Designing a nanobody against DsrE

The target is the sulfur reduction protein DsrE from Paenibacillus, or possibly one domain of it.

Target sequence: MKKIAIIVHASEAELGRALHSLLYAKELHEAGHEVKVFFDGAGTVWVKKFEDPASDFNPLYKAVKNLGLIAGVCEYCAHAFGVKDEVRASGLTTIGERDGHLSVAQFIADDYQIMTL

Starting nanobody sequence: QVQLVESGGGSVQAGGSLRLSCAASGNVRSLYVMGWFRQGPGKEREGVASILLRHDLPYYTDSVKGRFTISQDNAKNTIYLQMNSLKPEDTAMYFCAGSRDMDAIGGRPEDFDYWGRGTQVTVSS

The two are predicted to dock like this:
């Protein structure tokens, strides 16, 4: 059993990486690992895009979300990329531990293996 | 080196159906994405549907959602495009494309490495 933090940095142009963050999270969870997905930086746009019911990938996203694997969204980054309202509407937890940013040092302190996409 | 060969094009009345096939050969294990593009007379080539091969995960442009279905047969290294409820505006040369880049699933032509020669689809009113 491992502890995995998946930090989504994929930009709007990198749909494949955003999708693989969800696919890997689901696979690792099914293998019995503790998995936490965080949307950070440009990756915060994917909360807005995947929450859209018209998205082809909304079912995959909802499957991962309903398993409780999406642990947070960077508060500062969601604001900076213009998706603060969509993140609030999603019900996802915002993380603002360092000036509104995600704290990677805390993941290391908690013995997470970090994967970025 | 990957070669892509399309088939199944033709002429059909509006409301009709066609099924396109694209057989891939060569170093097919390097591909993450395959997809269909189309180009009408005097228009830019546009994405129609794409599929993330390993995960069997499709993506569609809005104008074809609910009418077209992309699928694959891994044993034959072949993808298909089932086109139902065809409209005159679906008339175009249809191209098969392949990519080693997972981000090509978004359907941008510049993300695709390999291209077929195309097959003509003509839909009359």
């Amino acid at each position: 059993m491992k502890k995995i933090a998946i930090i989504v940095h994929a930009s709007e142009a990198e749909l494949g990486r955003a999708l693989h963050s969800l696919l890997y999270a689901k696979e690792l969870h099914e293998a019995g690992h503790e998995v936490k997905v965080f949307f950070d930086g440009a990756g915060t746009v994917w909360v807005k895009k995947f929450e859209d019911p018209a998205s082809d990938f909304n079912p995959l996203y909802k499957a991962v979300k309903n398993l409780g694997l999406i642990a947070g969204v960077c508060e500062y980054c969601a604001h900076a990329f213009g998706v603060k309202d969509e993140v609030r509407a999603s019900g996802l937890t915002t993380i603002g531990e360092r000036d509104g940013h995600l704290s990677v040092a805390q993941f290391i302190a908690d013995d997470y293996q970090i994967m970025t996409l | 080196q990957v070669q892509l060969v399309e088939s199944g094009g033709g002429s059909v009345q509006a409301g009709g159906s066609l099924r396109l096939s694209c057989a891939a050969s060569g170093n097919v294990r390097s591909l993450y994405v395959m997809g269909w593009f189309r180009q009408g007379p005097g228009k830019e080539r546009e994405g129609v549907a794409s599929i993330l091969l390993r995960h069997d995960l499709p993506y569609y442009t809005d104008s074809v959602k609910g009418r077209f279905t992309i699928s694959q047969d891994n044993a034959k290294n072949t993808i298909y495009l089932q086109m139902n409820s065809l409209k005159p505006e679906d008339t175009a040369m249809y191209f098969c494309a392949g990519s080693r880049d997972m981000d090509a699933i978004g359907g941008r032509p510049e993300d695709f490495d390999y291209w077929g020669r195309g097959t003509q689809v003509t839909v009359s009113s």

The site on the target combines hydrophobic helix residues (L15, L19, L23 and F57) with G16, R17, H20 and two acidic loop residues, E14 and D56. The nanobody meets it mainly through its CDR2 and CDR3 loops. Numbering runs sequentially along each chain, with no antibody scheme, and residues below belong to the binder unless marked as the target's.

All structures and changes in binding here come from computation, not measurement. Each variant is made from, and compared with, the best design so far, called the reference.

1. Problem: I105 in CDR3 rests against target L15 and L19, G106 grazes target L15, and P58 in CDR2 grazes target D56 and F57. How does P58V+I105W+G106W rate as a modification to binding? Solution: Very harmful, the prediction says. No reliable bound pose emerges. Two tryptophans may be too bulky beside the target's leucines, though no replacement can be blamed individually.

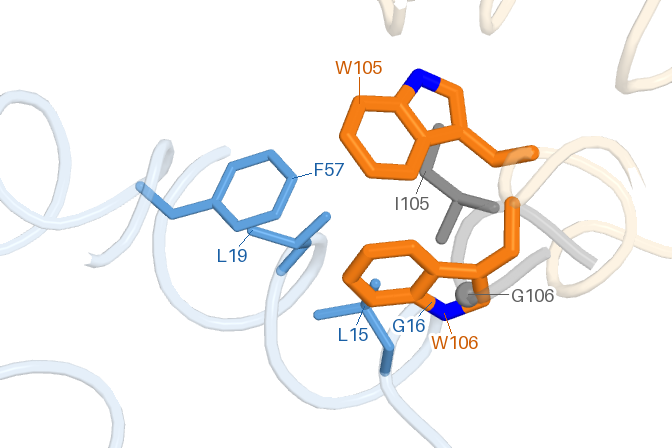
I105W and G106W near target L15, L19 and F57, with old side chains gray, new ones orange and target residues blue. Here and below, any dashes link polar atoms that lie close in one sampled model; the discussion ignores those that don't recur across predictions.

2. Problem: L52 in CDR2 contacts target H20, and G106 skims target L15. D103 in CDR3 lies against target E14, hydrogen-bonds to the backbone of target G16 and R17, and forms a salt bridge with that arginine. Does L52H+D103W+G106N hold onto the target as well as before? Solution: No, it is predicted to hold on far less well, and cannot be placed with confidence. Losing the aspartate's polar bonds is one plausible cause.

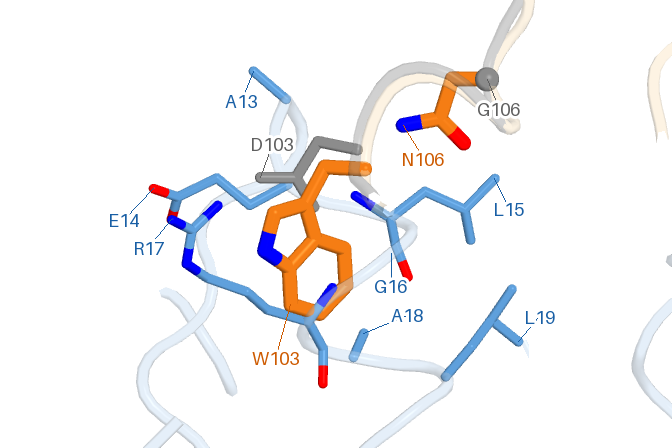
D103W and G106N, overlaid on the reference pose, near target E14, L15, G16 and R17.

3. Problem: M102 in CDR3 lies against target G16, R17 and H20. P58 only brushes target D56 and F57, as R108 in CDR3 does target A13. Does P58A+M102P+R108F help, hurt or make no difference? Solution: It is predicted to hurt badly, leaving no dependable pose. Proline may restrict CDR3 and cover less surface, but its effect is not isolated.

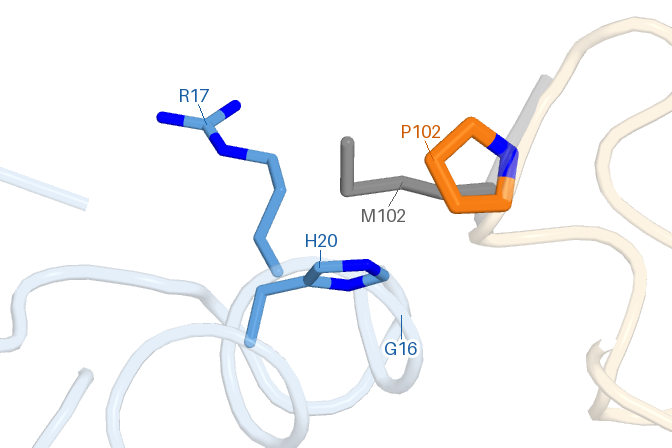
M102P beside target G16, R17 and H20.

4. Problem: G106 makes only glancing contact with target L15. How does G106A rate? Solution: Beneficial, by prediction, and it becomes the reference. A106 packs against target L15, and R108 gains a hydrogen bond to the backbone of target A13, while framework Y60 loses its backbone hydrogen bond to target D56. The added methyl probably fills a small hydrophobic gap and may steady the loop.

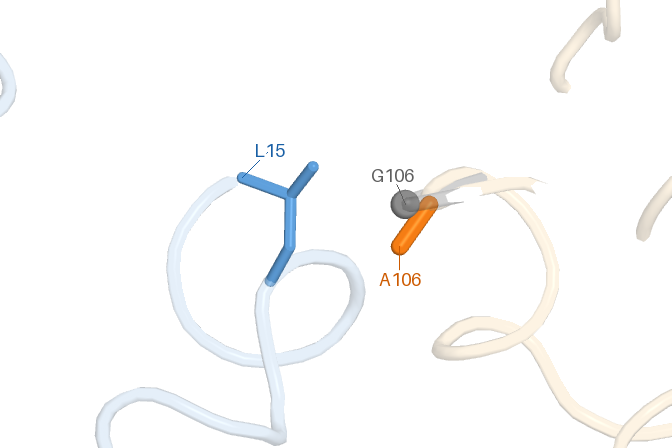
G106A beside target L15.

5. Problem: Y59 in CDR2 leans on target D56 and F57. Does Y59K hold on as well as the reference? Solution: Yes, about as well in the model, so the reference stays. K59 contacts target L15 and F57, Y60 regains its bond to target D56, and framework K65 hydrogen-bonds to the backbone of target A54. These gains may simply offset the loss of the aromatic ring.

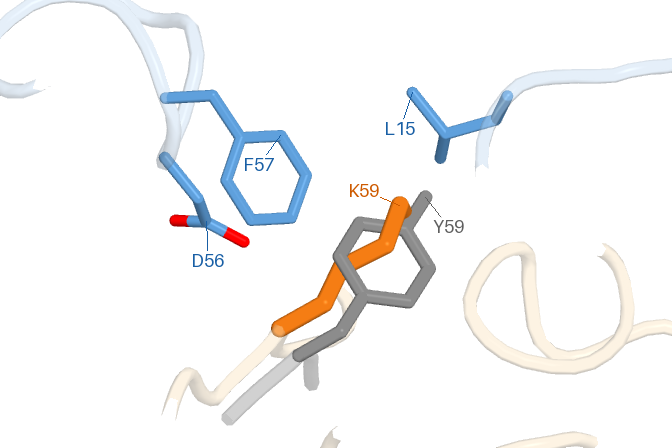
Y59K among target L15, D56 and F57.

6. Problem: P58 grazes target F57, Y59 contacts target D56 and F57, and M102 covers target G16, R17 and H20. Is P58R+Y59K+M102I helpful, hurtful or neutral? Solution: It helps predicted binding, and all three replacements join G106A in the reference. R58 remains peripheral, I102 keeps methionine's partners, and the K59, Y60 and K65 contacts of variant 5 reappear. In CDR2, L57 gains contact with target L23 while H55 loses target H20. Since Y59K alone is neutral, the gain probably involves R58 or the more rigid hydrophobic I102.

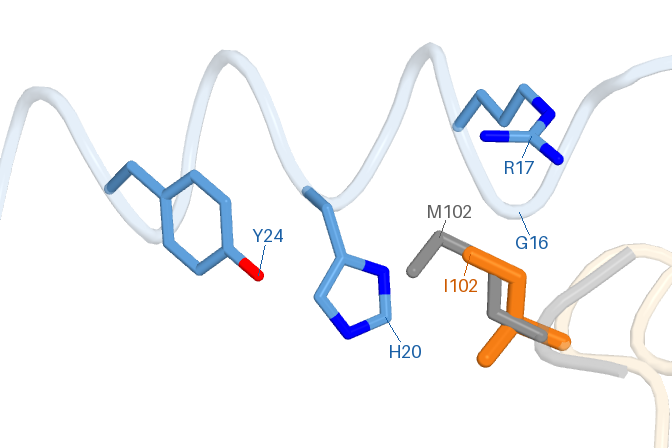
M102I near target G16, R17, H20 and Y24.

7. Problem: L57 sits against target L23 and F57, and I105 against target L15 and L19. How does L57V+I105L rate? Solution: Very harmful, according to the computation, which finds no convincing pose. Both side chains stay hydrophobic, suggesting that length or branching matters at one or both positions.

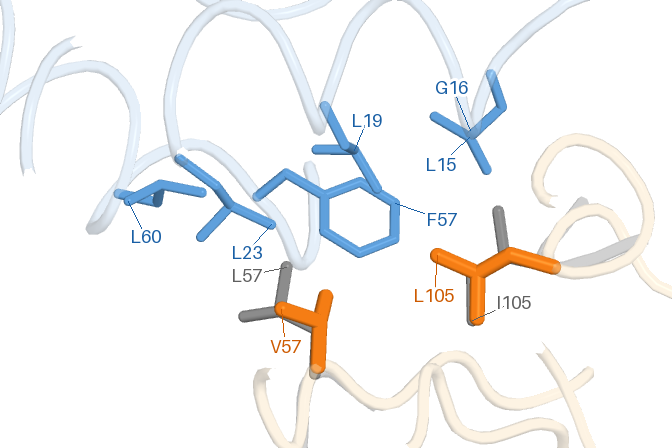
L57V and I105L among target L15, L19, L23 and F57.

8. Problem: With L57 again on target L23 and F57, and I105 on target L15 and L19, does L57F+I105V hold on as well? Solution: No, its predicted hold is far weaker, and its placement is uncertain. Phenylalanine may crowd the patch, or valine may fall short of the target's leucines, but the pair cannot separate these effects.

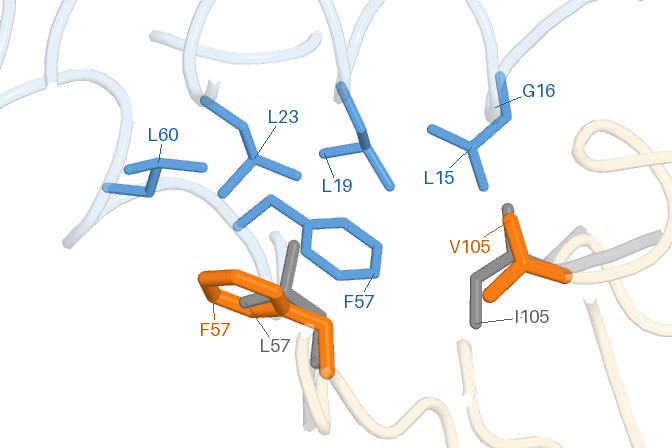
L57F and I105V among target L15, L19, L23 and F57.

9. Problem: I102 covers target G16, R17 and H20. Does I102Q help, hurt or leave binding unchanged? Solution: It hurts in the prediction, although Q102 keeps those contacts and adds a hydrogen bond to target H20. Stripping water from a polar amide may cost more than the new bond repays.

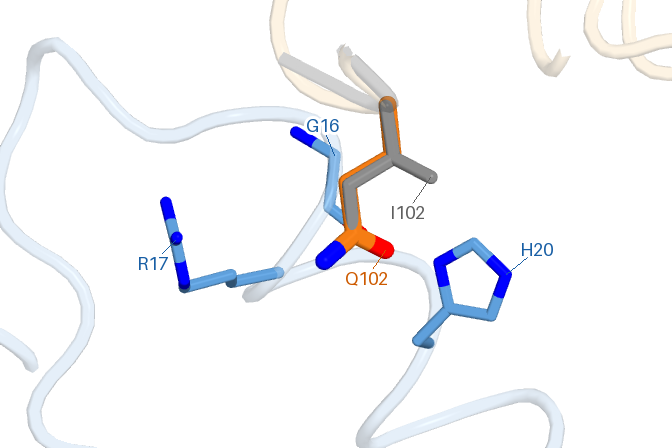
I102Q beside target G16, R17 and H20.

10. Problem: G107 in CDR3 has no lasting contact with the target. How does G107L rate? Solution: Neutral, as modelled, and it is not kept. L107 also makes no steady contact. Elsewhere L57 gains target L19 and L60 while K59 loses target L15. A hydrophobic side chain seems to offer little where it has no partner.

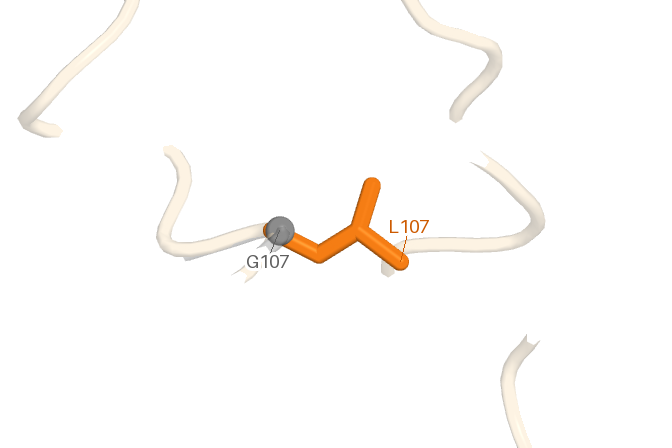
G107L, with no target residue close enough to draw.

11. Problem: K59 contacts target L15 and F57. D103 bonds to the backbone of target G16 and R17, pairs with that arginine's charge, and sits near the like charge of target E14. Does K59I+D103E hold on as well? Solution: No, it is expected to hold on far less well. E103 keeps the backbone bonds, adds one to target L15 and avoids the like charge, but loses the salt bridge. I59 and A106 do not pack against target L15, and L57 trades target L23 for target L19. The lost packing and charge pairing may outweigh the gains.

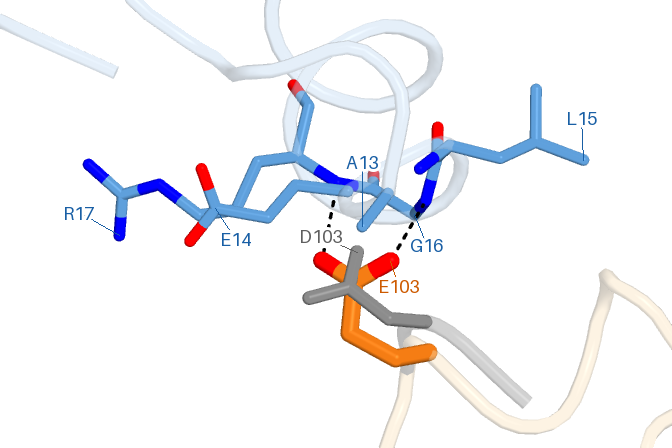
D103E near target E14, L15, G16 and R17.

12. Problem: L52 contacts target H20, I105 target L15 and L19, and A106 target L15. Is L52F+I105L+A106V helpful, hurtful or neutral? Solution: It greatly hurts predicted binding, with no trustworthy pose to inspect. Enlarging two side chains and reshaping a third may overfill a closely fitted surface.

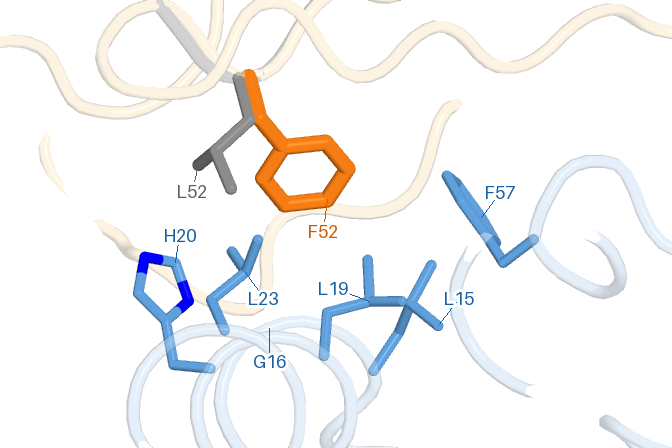
L52F near target L19, H20 and L23.

13. Problem: R58 skims target D56 and F57, K59 rests on target L15 and F57, and A106 on target L15. How does R58K+K59R+A106S rate? Solution: Harmful, the model suggests. K58 stays peripheral, R59 retains only target F57, and S106 scarcely reaches target L15. Poorer cover of that leucine, from two directions, is a likely reason.

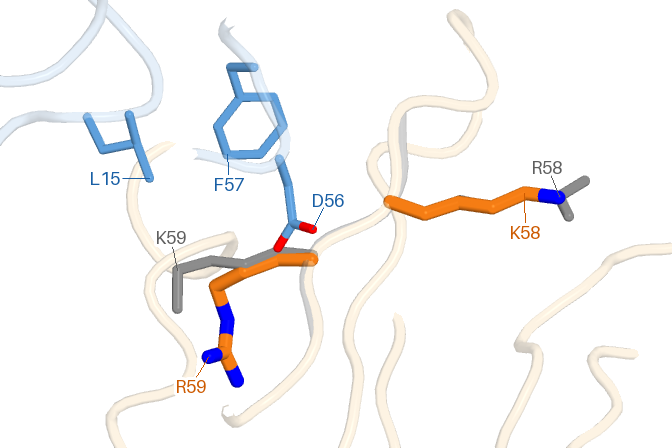
R58K and K59R near target L15, D56 and F57.

14. Problem: Neither Y32 in CDR1 nor R54 in CDR2 touches the target consistently. Does Y32K+R54K hold on as well? Solution: Yes, and it is predicted to hold on even better, so both replacements enter the reference. Neither lysine makes a steady contact, which leaves the gain unexplained by the interface.

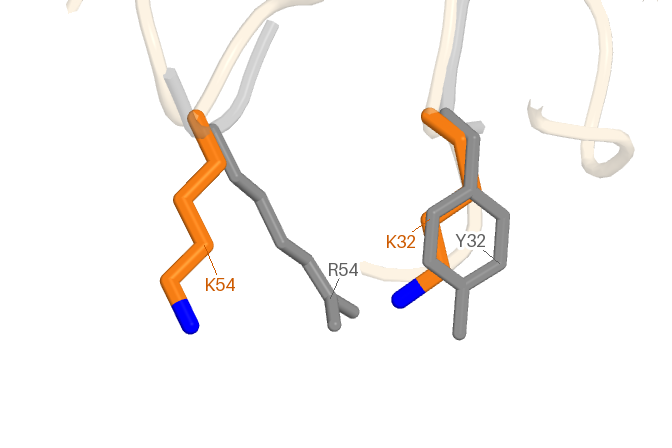
Y32K and R54K, with no target residue close enough to draw.

15. Problem: In this reference, D103 still lies against target E14 and bonds to the backbone of target G16 and R17, though without the salt bridge. Does D103I help, hurt or make no difference? Solution: It is computed to hurt severely, and no reliable pose is found. Isoleucine removes the like charge near target E14, but its side chain cannot accept hydrogen bonds. Those bonds appear to matter much more than the repulsion.

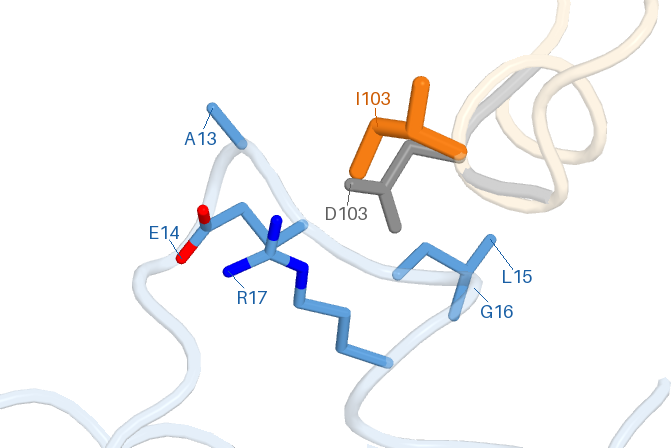
D103I, overlaid on the reference pose, near target E14, G16 and R17.

16. Problem: L52 contacts target H20, I102 covers target G16, R17 and H20, and R108 bonds to the backbone of target A13. How does L52V+I102Y+R108K rate? Solution: Very harmful, by prediction, with the binding pose left in doubt. Two replacements could disturb the fit around target H20, and lysine may not reproduce arginine's bond, but their shares are unknown.

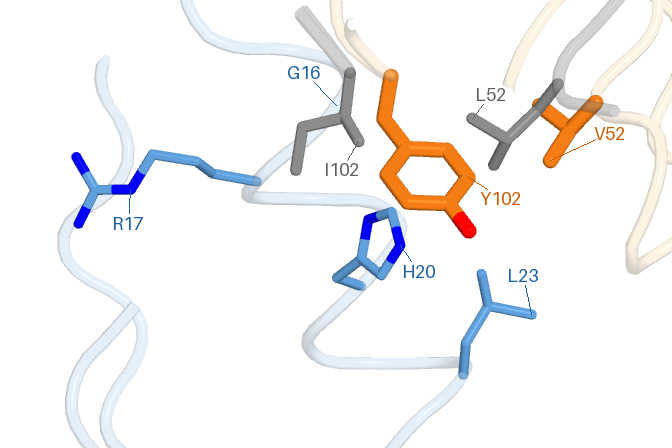
I102Y and L52V near target G16, R17, H20 and L23.

17. Problem: K59 lies on target L15 and F57, and I102 on target G16, R17 and H20. Does K59Y+I102P hold on as well? Solution: No, its modelled hold is much weaker. Y59 keeps only target F57, and P102 only target H20. Tyrosine and lysine fare alike in variant 5, so proline is the likelier cause, although the surrounding sequence now differs.

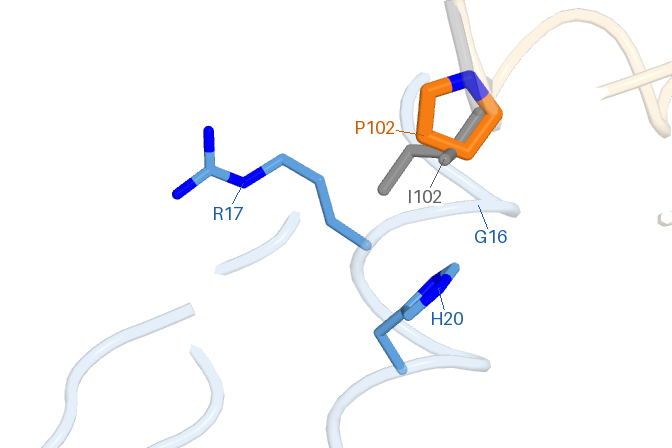
I102P beside target G16, R17 and H20.

18. Problem: L57 touches both target L23 and F57. Is L57I helpful, hurtful or neutral? Solution: It hurts predicted binding. I57 keeps target F57 but loses target L23. Moving the branch closer to the backbone apparently prevents the side chain from spanning both.

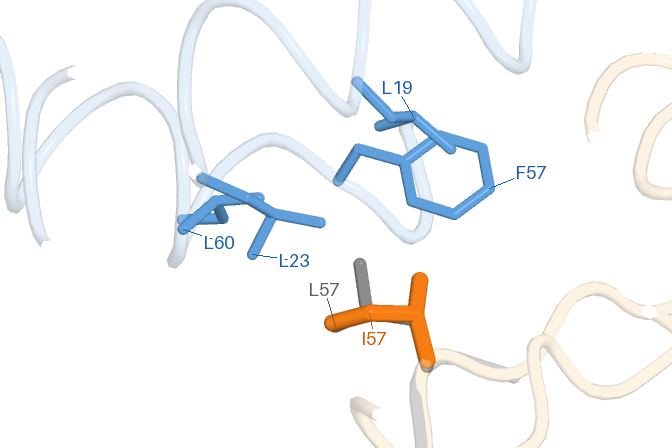
L57I among target L19, L23, F57 and L60.

The best design is variant 14, which carries Y32K+R54K+P58R+Y59K+M102I+G106A relative to the start. It is predicted to bind far better than the starting nanobody, and its interface is modelled with confidence.

Final sequence: QVQLVESGGGSVQAGGSLRLSCAASGNVRSLKVMGWFRQGPGKEREGVASILLKHDLRKYTDSVKGRFTISQDNAKNTIYLQMNSLKPEDTAMYFCAGSRDIDAIAGRPEDFDYWGRGTQVTVSS

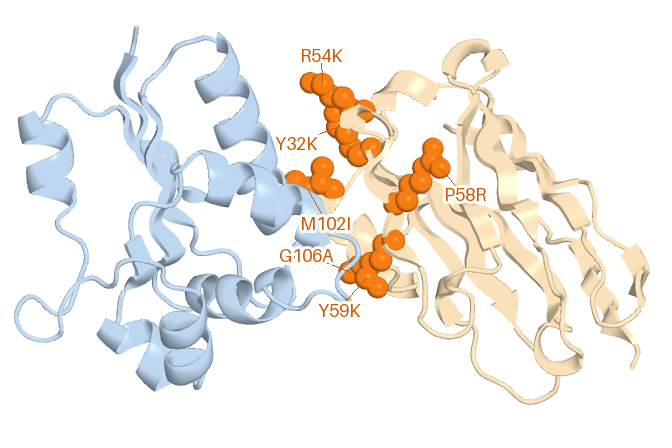
The whole final complex, with the target pale blue, the binder pale orange and side chains that differ from the start as orange spheres.

The predictions favor closely fitted aliphatic side chains around a polar anchor. In CDR3, that means aspartate at 103 to bond with the backbone of target G16 and R17, hydrophobic isoleucine at 102 against target H20, isoleucine at 105 on target L15 and L19, and a small alanine at 106 on target L15. In CDR2, they favor leucine at 57 to span target L23 and F57, and keeping leucine at 52 against target H20. The evidence for 52 and 105 comes only from combined replacements.

Around this core, H55 contacts target L23, K59 covers target L15 and F57, Y60 and K65 make polar contacts with target D56, and R108 bonds to target A13. The lysines at 32 and 54 are favored as a pair, for reasons the contacts do not show.

The predictions argue against replacing D103, putting glutamine or proline at 102, changing the branching at 57, or using combinations that add bulk at 52, 105 and 106. On this surface, even a conservative replacement or one that adds a hydrogen bond can weaken predicted binding.